The target was UPF0225 protein J5U18_05080, from Sphingobacteriaceae.

Target sequence: MKQSCPCGLAESYENCCLRIHSDLKVATTAEKLMRARYTAFVVQNIDFLVHTYHPSTRGEQEPEAIAQWAAENKWVGLEIIHATANTVEFKAHFLDASMQAHTHHERSTFKEFEGCWYFVDGLLVS

Starting antibody Fv, numbered sequentially along each chain: VH: QVQLVQSGAEVKKPGASVKVSCKGSGYTFILRNIHWVRQAPGQRLEWIGEINPKSGKTKYNQKFKGRVTLTVDISASTAYMELSSLRSEDTAVYYCARYKITSTYSFLDIWGQGTLVTVSS VL: DVVMTQSPLSLPVTPGEPASISCRSSQSPLHRLGRIRINWYLQKPGQSPQLLIYGTSNRASGVPDRFSGSGSGTDFTLKISRVEAEDVGVYYCMQLRKGIATFGQGTKVEIK

Here is the predicted structure of the unmutated complex.
Amino acid sequence: MKQSCPCGLAESYENCCLRIHSDLKVATTAEKLMRARYTAFVVQNIDFLVHTYHPSTRGEQEPEAIAQWAAENKWVGLEIIHATANTVEFKAHFLDASMQAHTHHERSTFKEFEGCWYFVDGLLVS
Amino acid sequence: QVQLVQSGAEVKKPGASVKVSCKGSGYTFILRNIHWVRQAPGQRLEWIGEINPKSGKTKYNQKFKGRVTLTVDISASTAYMELSSLRSEDTAVYYCARYKITSTYSFLDIWGQGTLVTVSS
Amino acid sequence: DVVMTQSPLSLPVTPGEPASISCRSSQSPLHRLGRIRINWYLQKPGQSPQLLIYGTSNRASGVPDRFSGSGSGTDFTLKISRVEAEDVGVYYCMQLRKGIATFGQGTKVEIK
Repeated sequence: MKQSCPCGLAESYENCCLRIHSDLKVATTAEKLMRARYTAFVVQNIDFLVHTYHPSTRGEQEPEAIAQWAAENKWVGLEIIHATANTVEFKAHFLDASMQAHTHHERSTFKEFEGCWYFVDGLLVS
Repeated sequence: QVQLVQSGAEVKKPGASVKVSCKGSGYTFILRNIHWVRQAPGQRLEWIGEINPKSGKTKYNQKFKGRVTLTVDISASTAYMELSSLRSEDTAVYYCARYKITSTYSFLDIWGQGTLVTVSS
Repeated sequence: DVVMTQSPLSLPVTPGEPASISCRSSQSPLHRLGRIRINWYLQKPGQSPQLLIYGTSNRASGVPDRFSGSGSGTDFTLKISRVEAEDVGVYYCMQLRKGIATFGQGTKVEIK
């Protein structure tokens, strides 16, 4: 039996987020893109993370730093708190390098550009 | 406990070089960039540069270009900053600090205790 | 290149009173969809800097809730709701952009 996708949906990675990693048009909602971006952290698909920043914010990103954060942590789960057409509030649960548990709680903003969804920016929810 | 521990104070003459060490412990050394920052007496914090311990890739403040070299020894979990052609205005406390990034936030989360370098004739 | 400008540069305070420090980034706000974010550090006398606030408004672990950060665009503020004697030192704002850290001039907070 195949394990479910890291994003928390019941489908396998291959039938879920991998399809989006292979073709961004498959992410038809902001939530689908956010789930695919979380899974990209889990599988360390850094090119997908960089490419799915909105063009207005992409140039400010540091691919090597993103890769370091993805590799440093053991990602253990994703919880969607609330989603609108262009926002997703979520909790990403992970263990740091010392095996201590953390929760990354964020409200992320997304925008369509040329028919695809892109991540714009996020706010930590304390 | 995460720590950055630096080498001890140095006294140098103008024209000499200094090499400051910064040993990281309590975390996976190659997964966090090390930044170097200095503070001359009574002055603001001034960024010197950054090194990626895994790749060895560096960025330098243009003010120090040609005089600063950042290196790492991965097996010792130690970063080094070497500053050459020392002048009296290089007298400062030199800090190493660990880079942290999350989603869209970045900062320096852990700092070394500082190394005083005194350049006097 | 980014320049960070703090005011005031010297801030004498009475214990128990509030304090406020301003910081401005010279970065152009070209991205109407993105945000400039800054960090705050405290350097107590004789110590290395310690992180207080990251990402404009998030307190670092162990930082008391009397410290708060806010701001938008290019203008940012650190507030101390009730200053205590242990809060003396130099406060720095900092912007980290593309791996380059730029510090403000510092604000020296002292008990008067």

Every structure and every change in binding described here came from prediction, not measurement.

## Candidate 1

With heavy-chain Ser103 to Tyr and light-chain Gly34 to Asn, predicted binding was weaker than for the starting design. Ser103, in CDR-H3, had hydrogen-bonded to target Glu106 and, through its backbone, to target Tyr53. Gly34, in CDR-L1, had only grazed the target. The variant could not be placed reliably. Tyrosine may have crowded the serine's site, but the two effects were not separated.

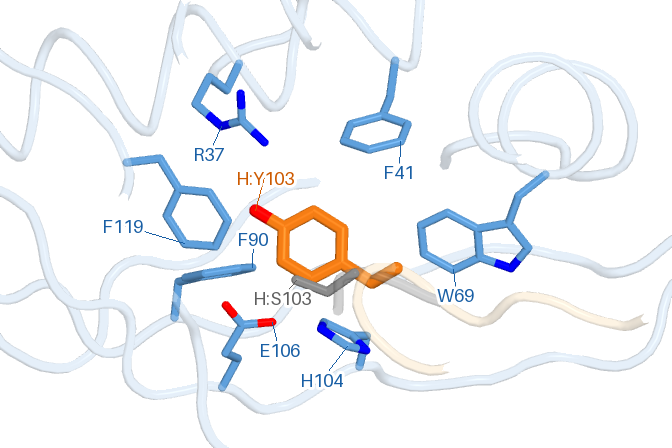
Heavy-chain Ser103 (gray) to Tyr (orange), with target residues in blue, including Trp69, Glu106 and Phe119. Dashes in these pictures mark polar contacts in a single prediction; a bond that most other predictions lack is treated as absent in the text.

## Candidate 2

Heavy-chain Ser103 to Tyr, now paired with heavy-chain Gly26 to Tyr, was also predicted to bind worse than the start. Gly26, in CDR-H1, had made only marginal contact with target Ser98, and again no dependable complex emerged. The shared Tyr103 was the likeliest cause of both losses, although it was never tested alone.

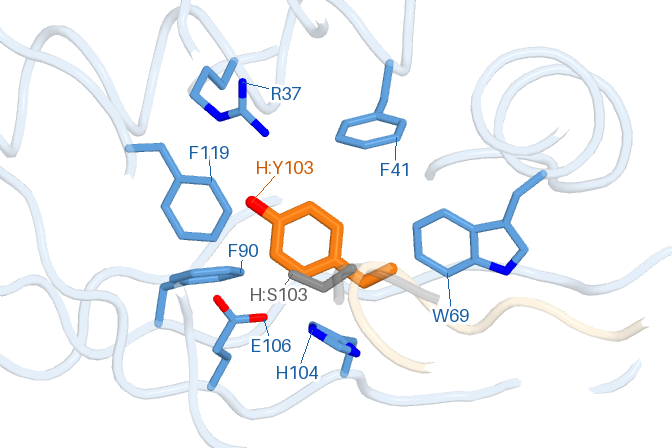
Heavy-chain Ser103 to Tyr, among target residues including Phe41, Trp69, Phe90 and Glu106.

## Candidate 3

Heavy-chain Thr102 to Asn was combined with light-chain Arg97 to Val, and predicted affinity fell sharply. Thr102, in CDR-H3, had rested against target Trp69, while Arg97, in CDR-L3, had formed a salt bridge with target Glu60. The new binding geometry was uncertain. Valine cannot form a salt bridge and asparagine offers less nonpolar surface than threonine, so either mutation could have contributed.

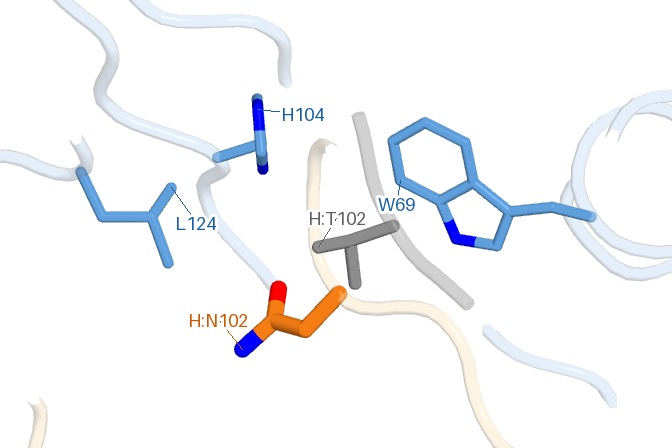
Heavy-chain Thr102 to Asn, laid onto the earlier design's pose, with target Trp69, His104 and Leu124.

## Candidate 4

After heavy-chain Lys100 to Tyr and Thr104 to Tyr, both in CDR-H3, the modelled interface deteriorated severely. Lys100 had scarcely reached target Trp69 and Glu72. Thr104 had been closely engaged, lying against target Phe119 and hydrogen-bonding to target Asp121 and the backbone of Gly122. A large ring probably fitted poorly there, but with two mutations and no trustworthy model of the complex, the cause remained open.

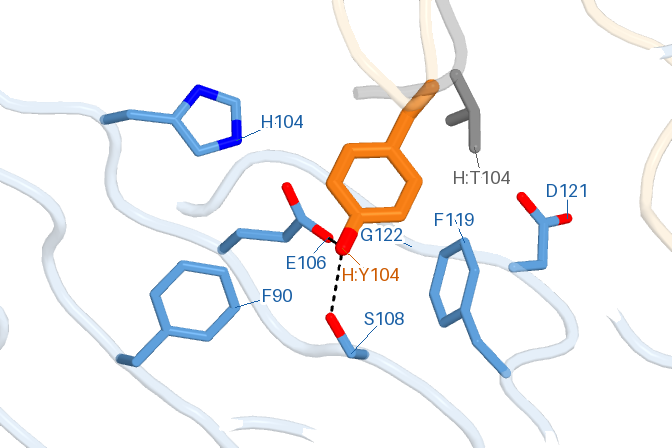
Heavy-chain Thr104 to Tyr, with target residues including Phe119, Asp121 and Gly122.

## Candidate 5

Heavy-chain Tyr105 to Arg, in CDR-H3, was predicted to be highly damaging. The tyrosine had packed against target Leu124 and hydrogen-bonded to its backbone, whereas the arginine variant had no clear placement. A flexible, charged side chain was presumably a poor substitute for a ring beside leucine. The start remained the best design so far.

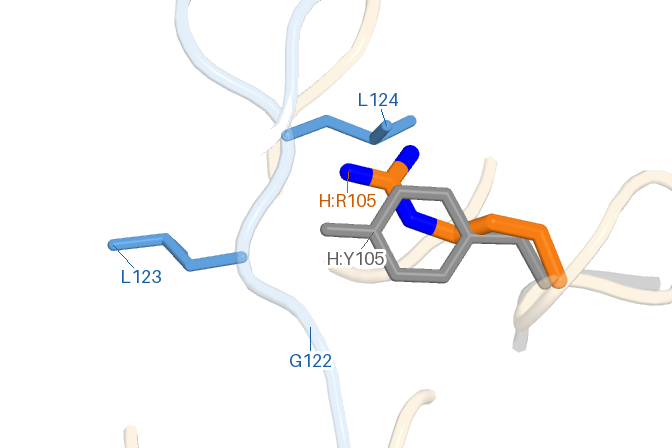
Heavy-chain Tyr105 to Arg, beside target Gly122, Leu123 and Leu124.

## Candidate 6

Heavy-chain Leu31 to Phe, in CDR-H1, was predicted to bind better than the start. Both side chains lay against target Ala71 and Glu72, and the flat ring may have covered this helical surface more fully. Elsewhere, heavy-chain Asn52 gained a hydrogen bond to target Gln68, while heavy-chain Lys59 lost its salt bridge to target Glu62 and heavy-chain Tyr99 its contact with target Ala65. Phe31 was carried forward.

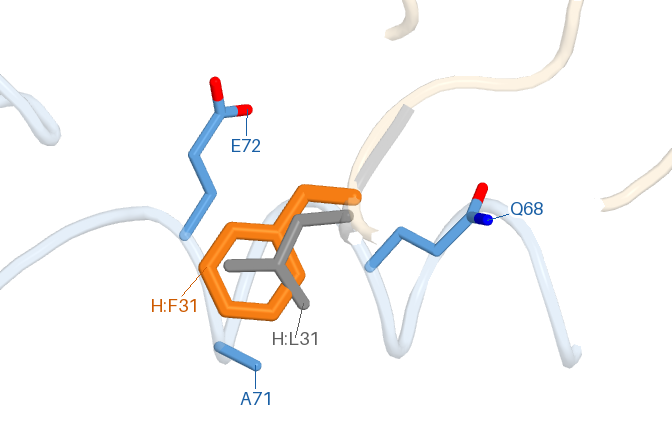
Heavy-chain Leu31 to Phe, with target Gln68, Ala71 and Glu72.

## Candidate 7

With heavy-chain Tyr105 to Thr, predicted affinity fell below that of candidate 6. Tyrosine had contacted target Leu123 and Leu124 and hydrogen-bonded to the Leu124 backbone, but threonine made no lasting contact. New interactions of heavy-chain Gly26 with target Ser98 and heavy-chain Thr104 with target Glu106 did not compensate. Together with the arginine result, this suggested a need for tyrosine's combination of reach, ring and hydroxyl, and Tyr105 stayed.

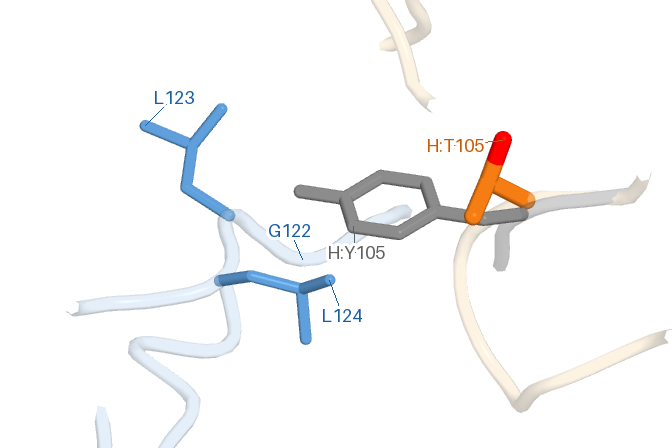
Heavy-chain Tyr105 to Thr, beside target Gly122, Leu123 and Leu124.

## Candidate 8

Heavy-chain Arg32 to Lys, in CDR-H1, left predicted binding about the same. Lysine preserved the salt bridge to target Glu72, suggesting that either positive side chain could serve. Light-chain Arg97 gained packing against target Glu60, and light-chain Leu33 lost contact with target Ser56. The mutation was not kept.

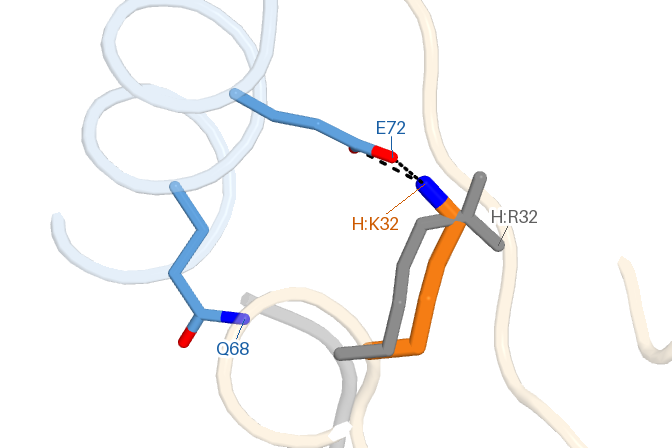
Heavy-chain Arg32 to Lys, with target Gln68 and Glu72.

## Candidate 9

Light-chain Ile38 to Val, in CDR-L1, was predicted to be tolerated, with no clear gain or loss. Neither residue made steady contact with the target, which probably explains why removing a methyl group mattered little. Light-chain Arg97 again picked up packing against target Glu60. Candidate 6 remained the best design so far.

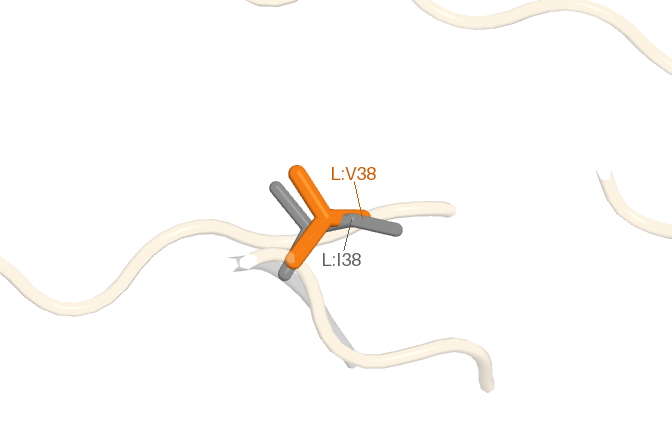
Light-chain Ile38 to Val, with no target residue near enough to be drawn.

## Candidate 10

For light-chain Gly99 to Asp, in CDR-L3, predicted binding was much weaker. The glycine backbone had hydrogen-bonded to target Glu62, and the variant could not be positioned with confidence. Aspartate may have repelled that glutamate, or its side chain may have disturbed a loop shape that relied on glycine. Gly99 was retained.

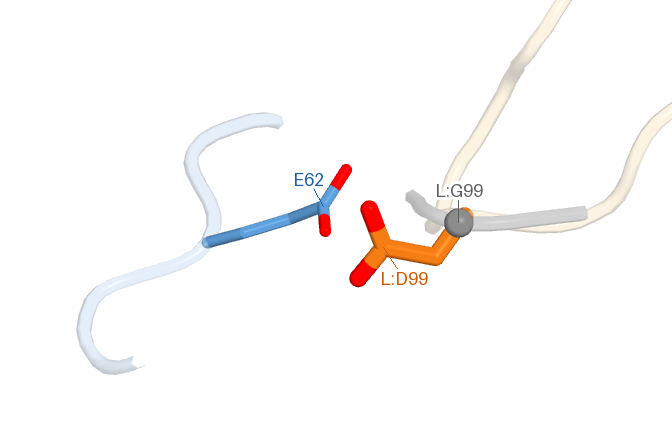
Light-chain Gly99 to Asp, laid onto the earlier design's pose, with target Glu62.

## Candidate 11

Heavy-chain Phe31 to Tyr and Thr102 to Ile came together, and the modelled interface improved over candidate 6. Tyr31 kept the packing against target Ala71 and Glu72. Where Thr102 had touched target Trp69, Ile102 met target Leu124, a natural hydrophobic partner, and heavy-chain Ile101 took up contact with Trp69.

Heavy-chain Lys59 regained its salt bridge to target Glu62 and heavy-chain Tyr99 its contact with target Ala65, although heavy-chain Ser103 lost its backbone hydrogen bond to target Tyr53. This comparison alone could not divide the credit. Both mutations were carried forward.

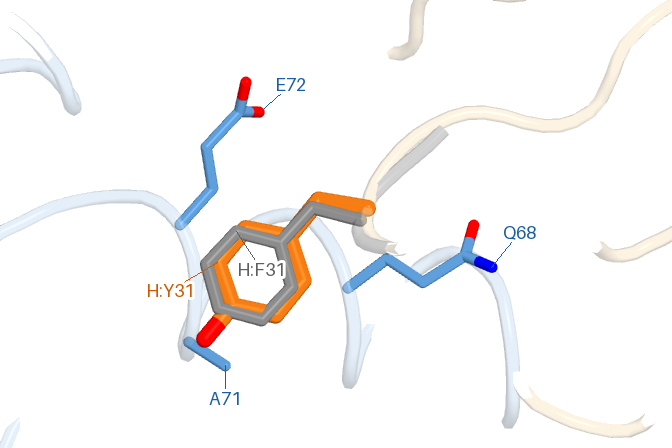
Heavy-chain Phe31 to Tyr, with target Gln68, Ala71 and Glu72.

## Candidate 12

Heavy-chain Tyr31 to Phe, with Ile102 left in place, was predicted to bind worse than candidate 11. This isolated the tyrosine hydroxyl as useful in that background. Both rings lay against target Ala71 and Glu72, so the contacts did not explain the preference. Tyr31 stayed.

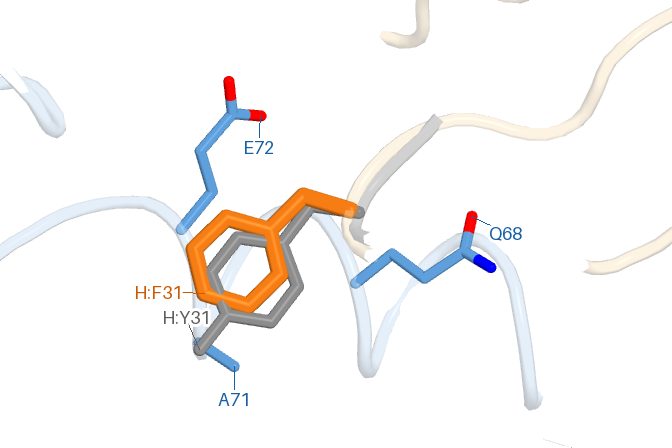
Heavy-chain Tyr31 to Phe, with target Gln68, Ala71 and Glu72.

## Candidate 13

With light-chain Arg37 to Tyr, in CDR-L1, predicted affinity fell steeply. Both residues hydrogen-bonded to the backbone of target Gly122, but arginine's salt bridge with target Asp121 became a hydrogen bond from an uncharged side chain. Since the partners were unchanged, the missing positive charge was the likely cause. Arg37 was retained.

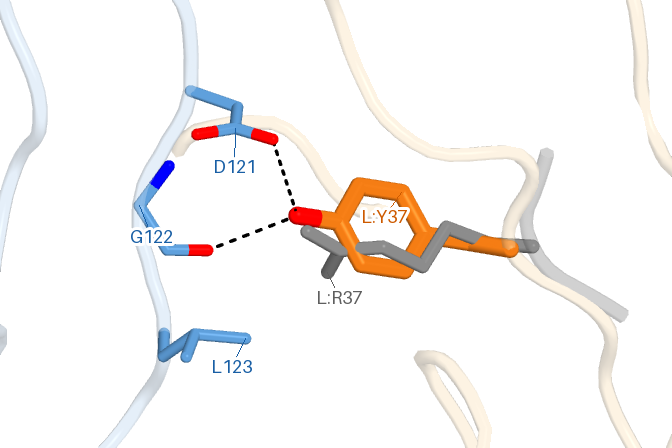
Light-chain Arg37 to Tyr, beside target Asp121, Gly122 and Leu123.

## Candidate 14

Light-chain Arg97 to Tyr was predicted to be damaging and was not kept. The ring still rested against target Glu60 but could not supply arginine's salt bridge. Light-chain Arg32 formed its own bridge to Glu60, apparently without making up the difference. A preference for positive charge at position 97 would also fit candidate 3, which had valine there.

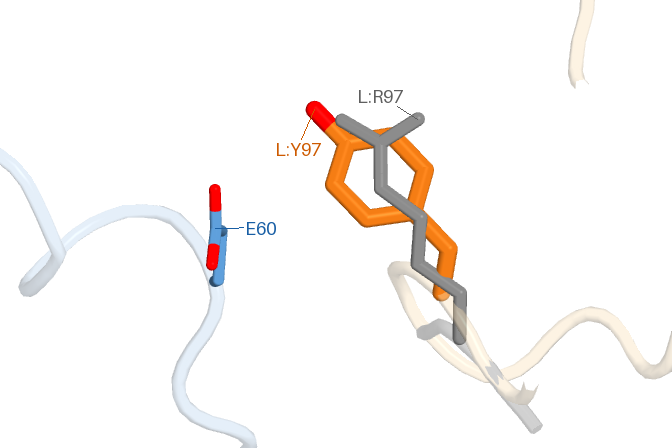
Light-chain Arg97 to Tyr, with target Glu60.

## Candidate 15

Following light-chain Lys98 to Asn, in CDR-L3, the modelled interface deteriorated greatly. Both residues packed against target Glu60, while heavy-chain Ile102 lost its contact with target Leu124. These contacts hardly accounted for so large an effect, though removing a positive charge near target Glu60 and Glu62 may have mattered. Candidate 11 remained the best design so far.

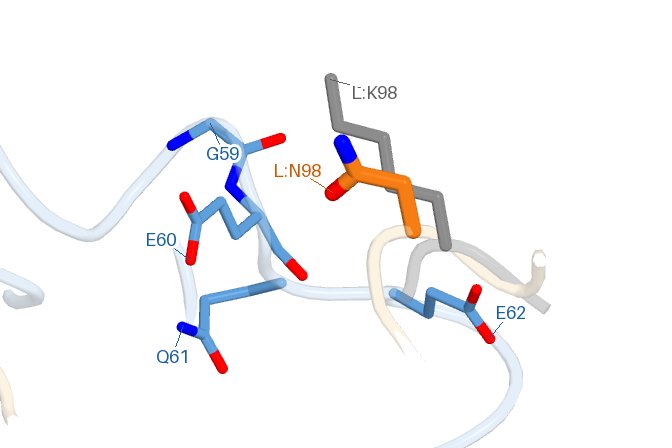
Light-chain Lys98 to Asn, with target Gly59, Glu60, Gln61 and Glu62.

## Candidate 16

With heavy-chain Tyr99 to Arg, in CDR-H3, predicted affinity rose above that of candidate 11. Tyrosine had hydrogen-bonded to target Glu62 and touched target Ala65, whereas arginine formed a salt bridge with Glu62. The added charge plausibly suited a site where heavy-chain Glu50 also lay close to that glutamate. Light-chain Lys98 gained a hydrogen bond to the backbone of target Gly59, and heavy-chain Thr104 lost contact with target Tyr53. Arg99 was carried forward.

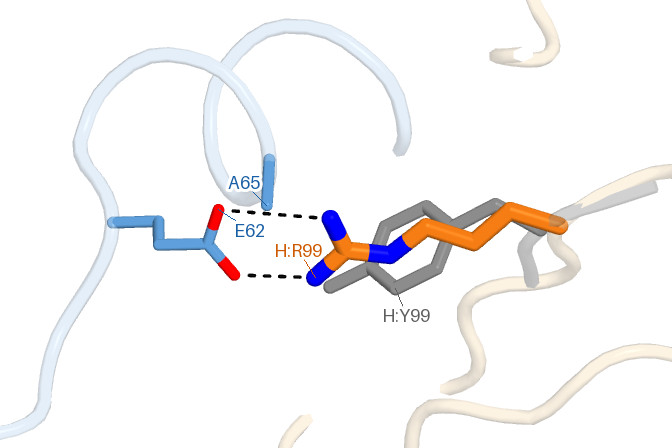
Heavy-chain Tyr99 to Arg, with target Glu62 and Ala65.

## Candidate 17

Light-chain Asn58 to Asp, in CDR-L2, left predicted affinity essentially level with candidate 16. Both residues only brushed target Leu124, so the new charge was probably too peripheral to matter. Light-chain Tyr54 lost its packing against Leu124 at no evident net cost. The mutation was not adopted.

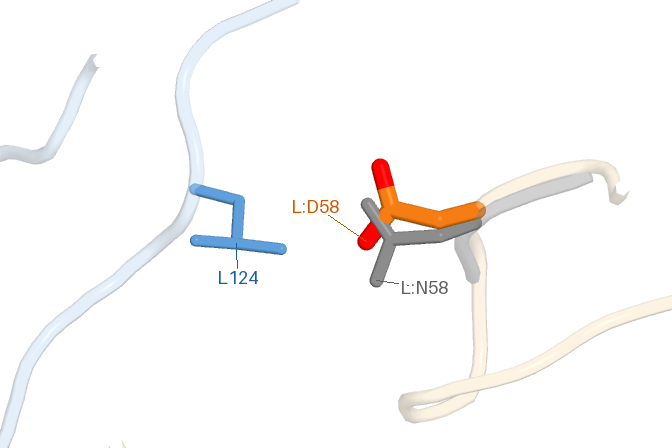
Light-chain Asn58 to Asp, with target Leu124.

## Overall design and target preferences

Candidate 16 was the best overall, with a confidently modelled interface and much stronger predicted binding than the start. It carried heavy-chain Leu31 to Tyr, Tyr99 to Arg and Thr102 to Ile.

Its sequence: VH: QVQLVQSGAEVKKPGASVKVSCKGSGYTFIYRNIHWVRQAPGQRLEWIGEINPKSGKTKYNQKFKGRVTLTVDISASTAYMELSSLRSEDTAVYYCARRKIISTYSFLDIWGQGTLVTVSS VL: DVVMTQSPLSLPVTPGEPASISCRSSQSPLHRLGRIRINWYLQKPGQSPQLLIYGTSNRASGVPDRFSGSGSGTDFTLKISRVEAEDVGVYYCMQLRKGIATFGQGTKVEIK

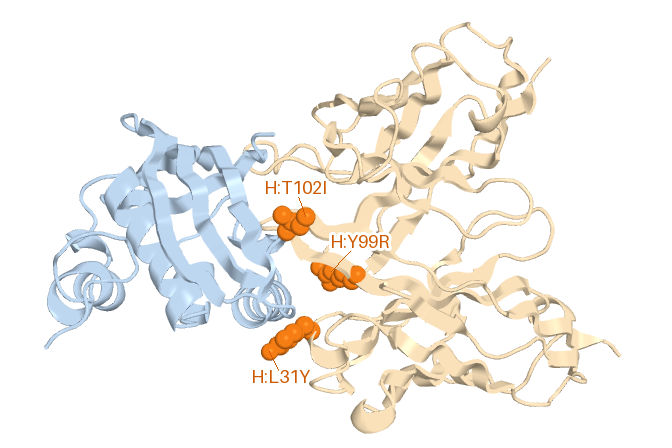
The whole final complex, with the target pale blue, the binder pale orange and side chains that differ from the start as orange spheres.

The predictions favored positive charge facing the target's acidic residues: light-chain Arg37 at Asp121, light-chain Arg97 and Lys98 at Glu60, heavy-chain Arg99 at Glu62, and arginine or lysine at heavy-chain position 32 opposite Glu72. They also favored tyrosine at heavy-chain position 31, against target Ala71 and Glu72, and at heavy-chain position 105, against target Leu124. Heavy-chain Ile102 added hydrophobic contact with that leucine, although its own benefit was not established.

The predictions argued against neutral replacements for those light-chain charges, even when contact survived, against aspartate in place of light-chain Gly99, and against arginine or threonine in place of heavy-chain Tyr105. On the less certain evidence of paired mutations, they favored keeping heavy-chain Ser103 and Thr104 small and polar where they met the target's strands.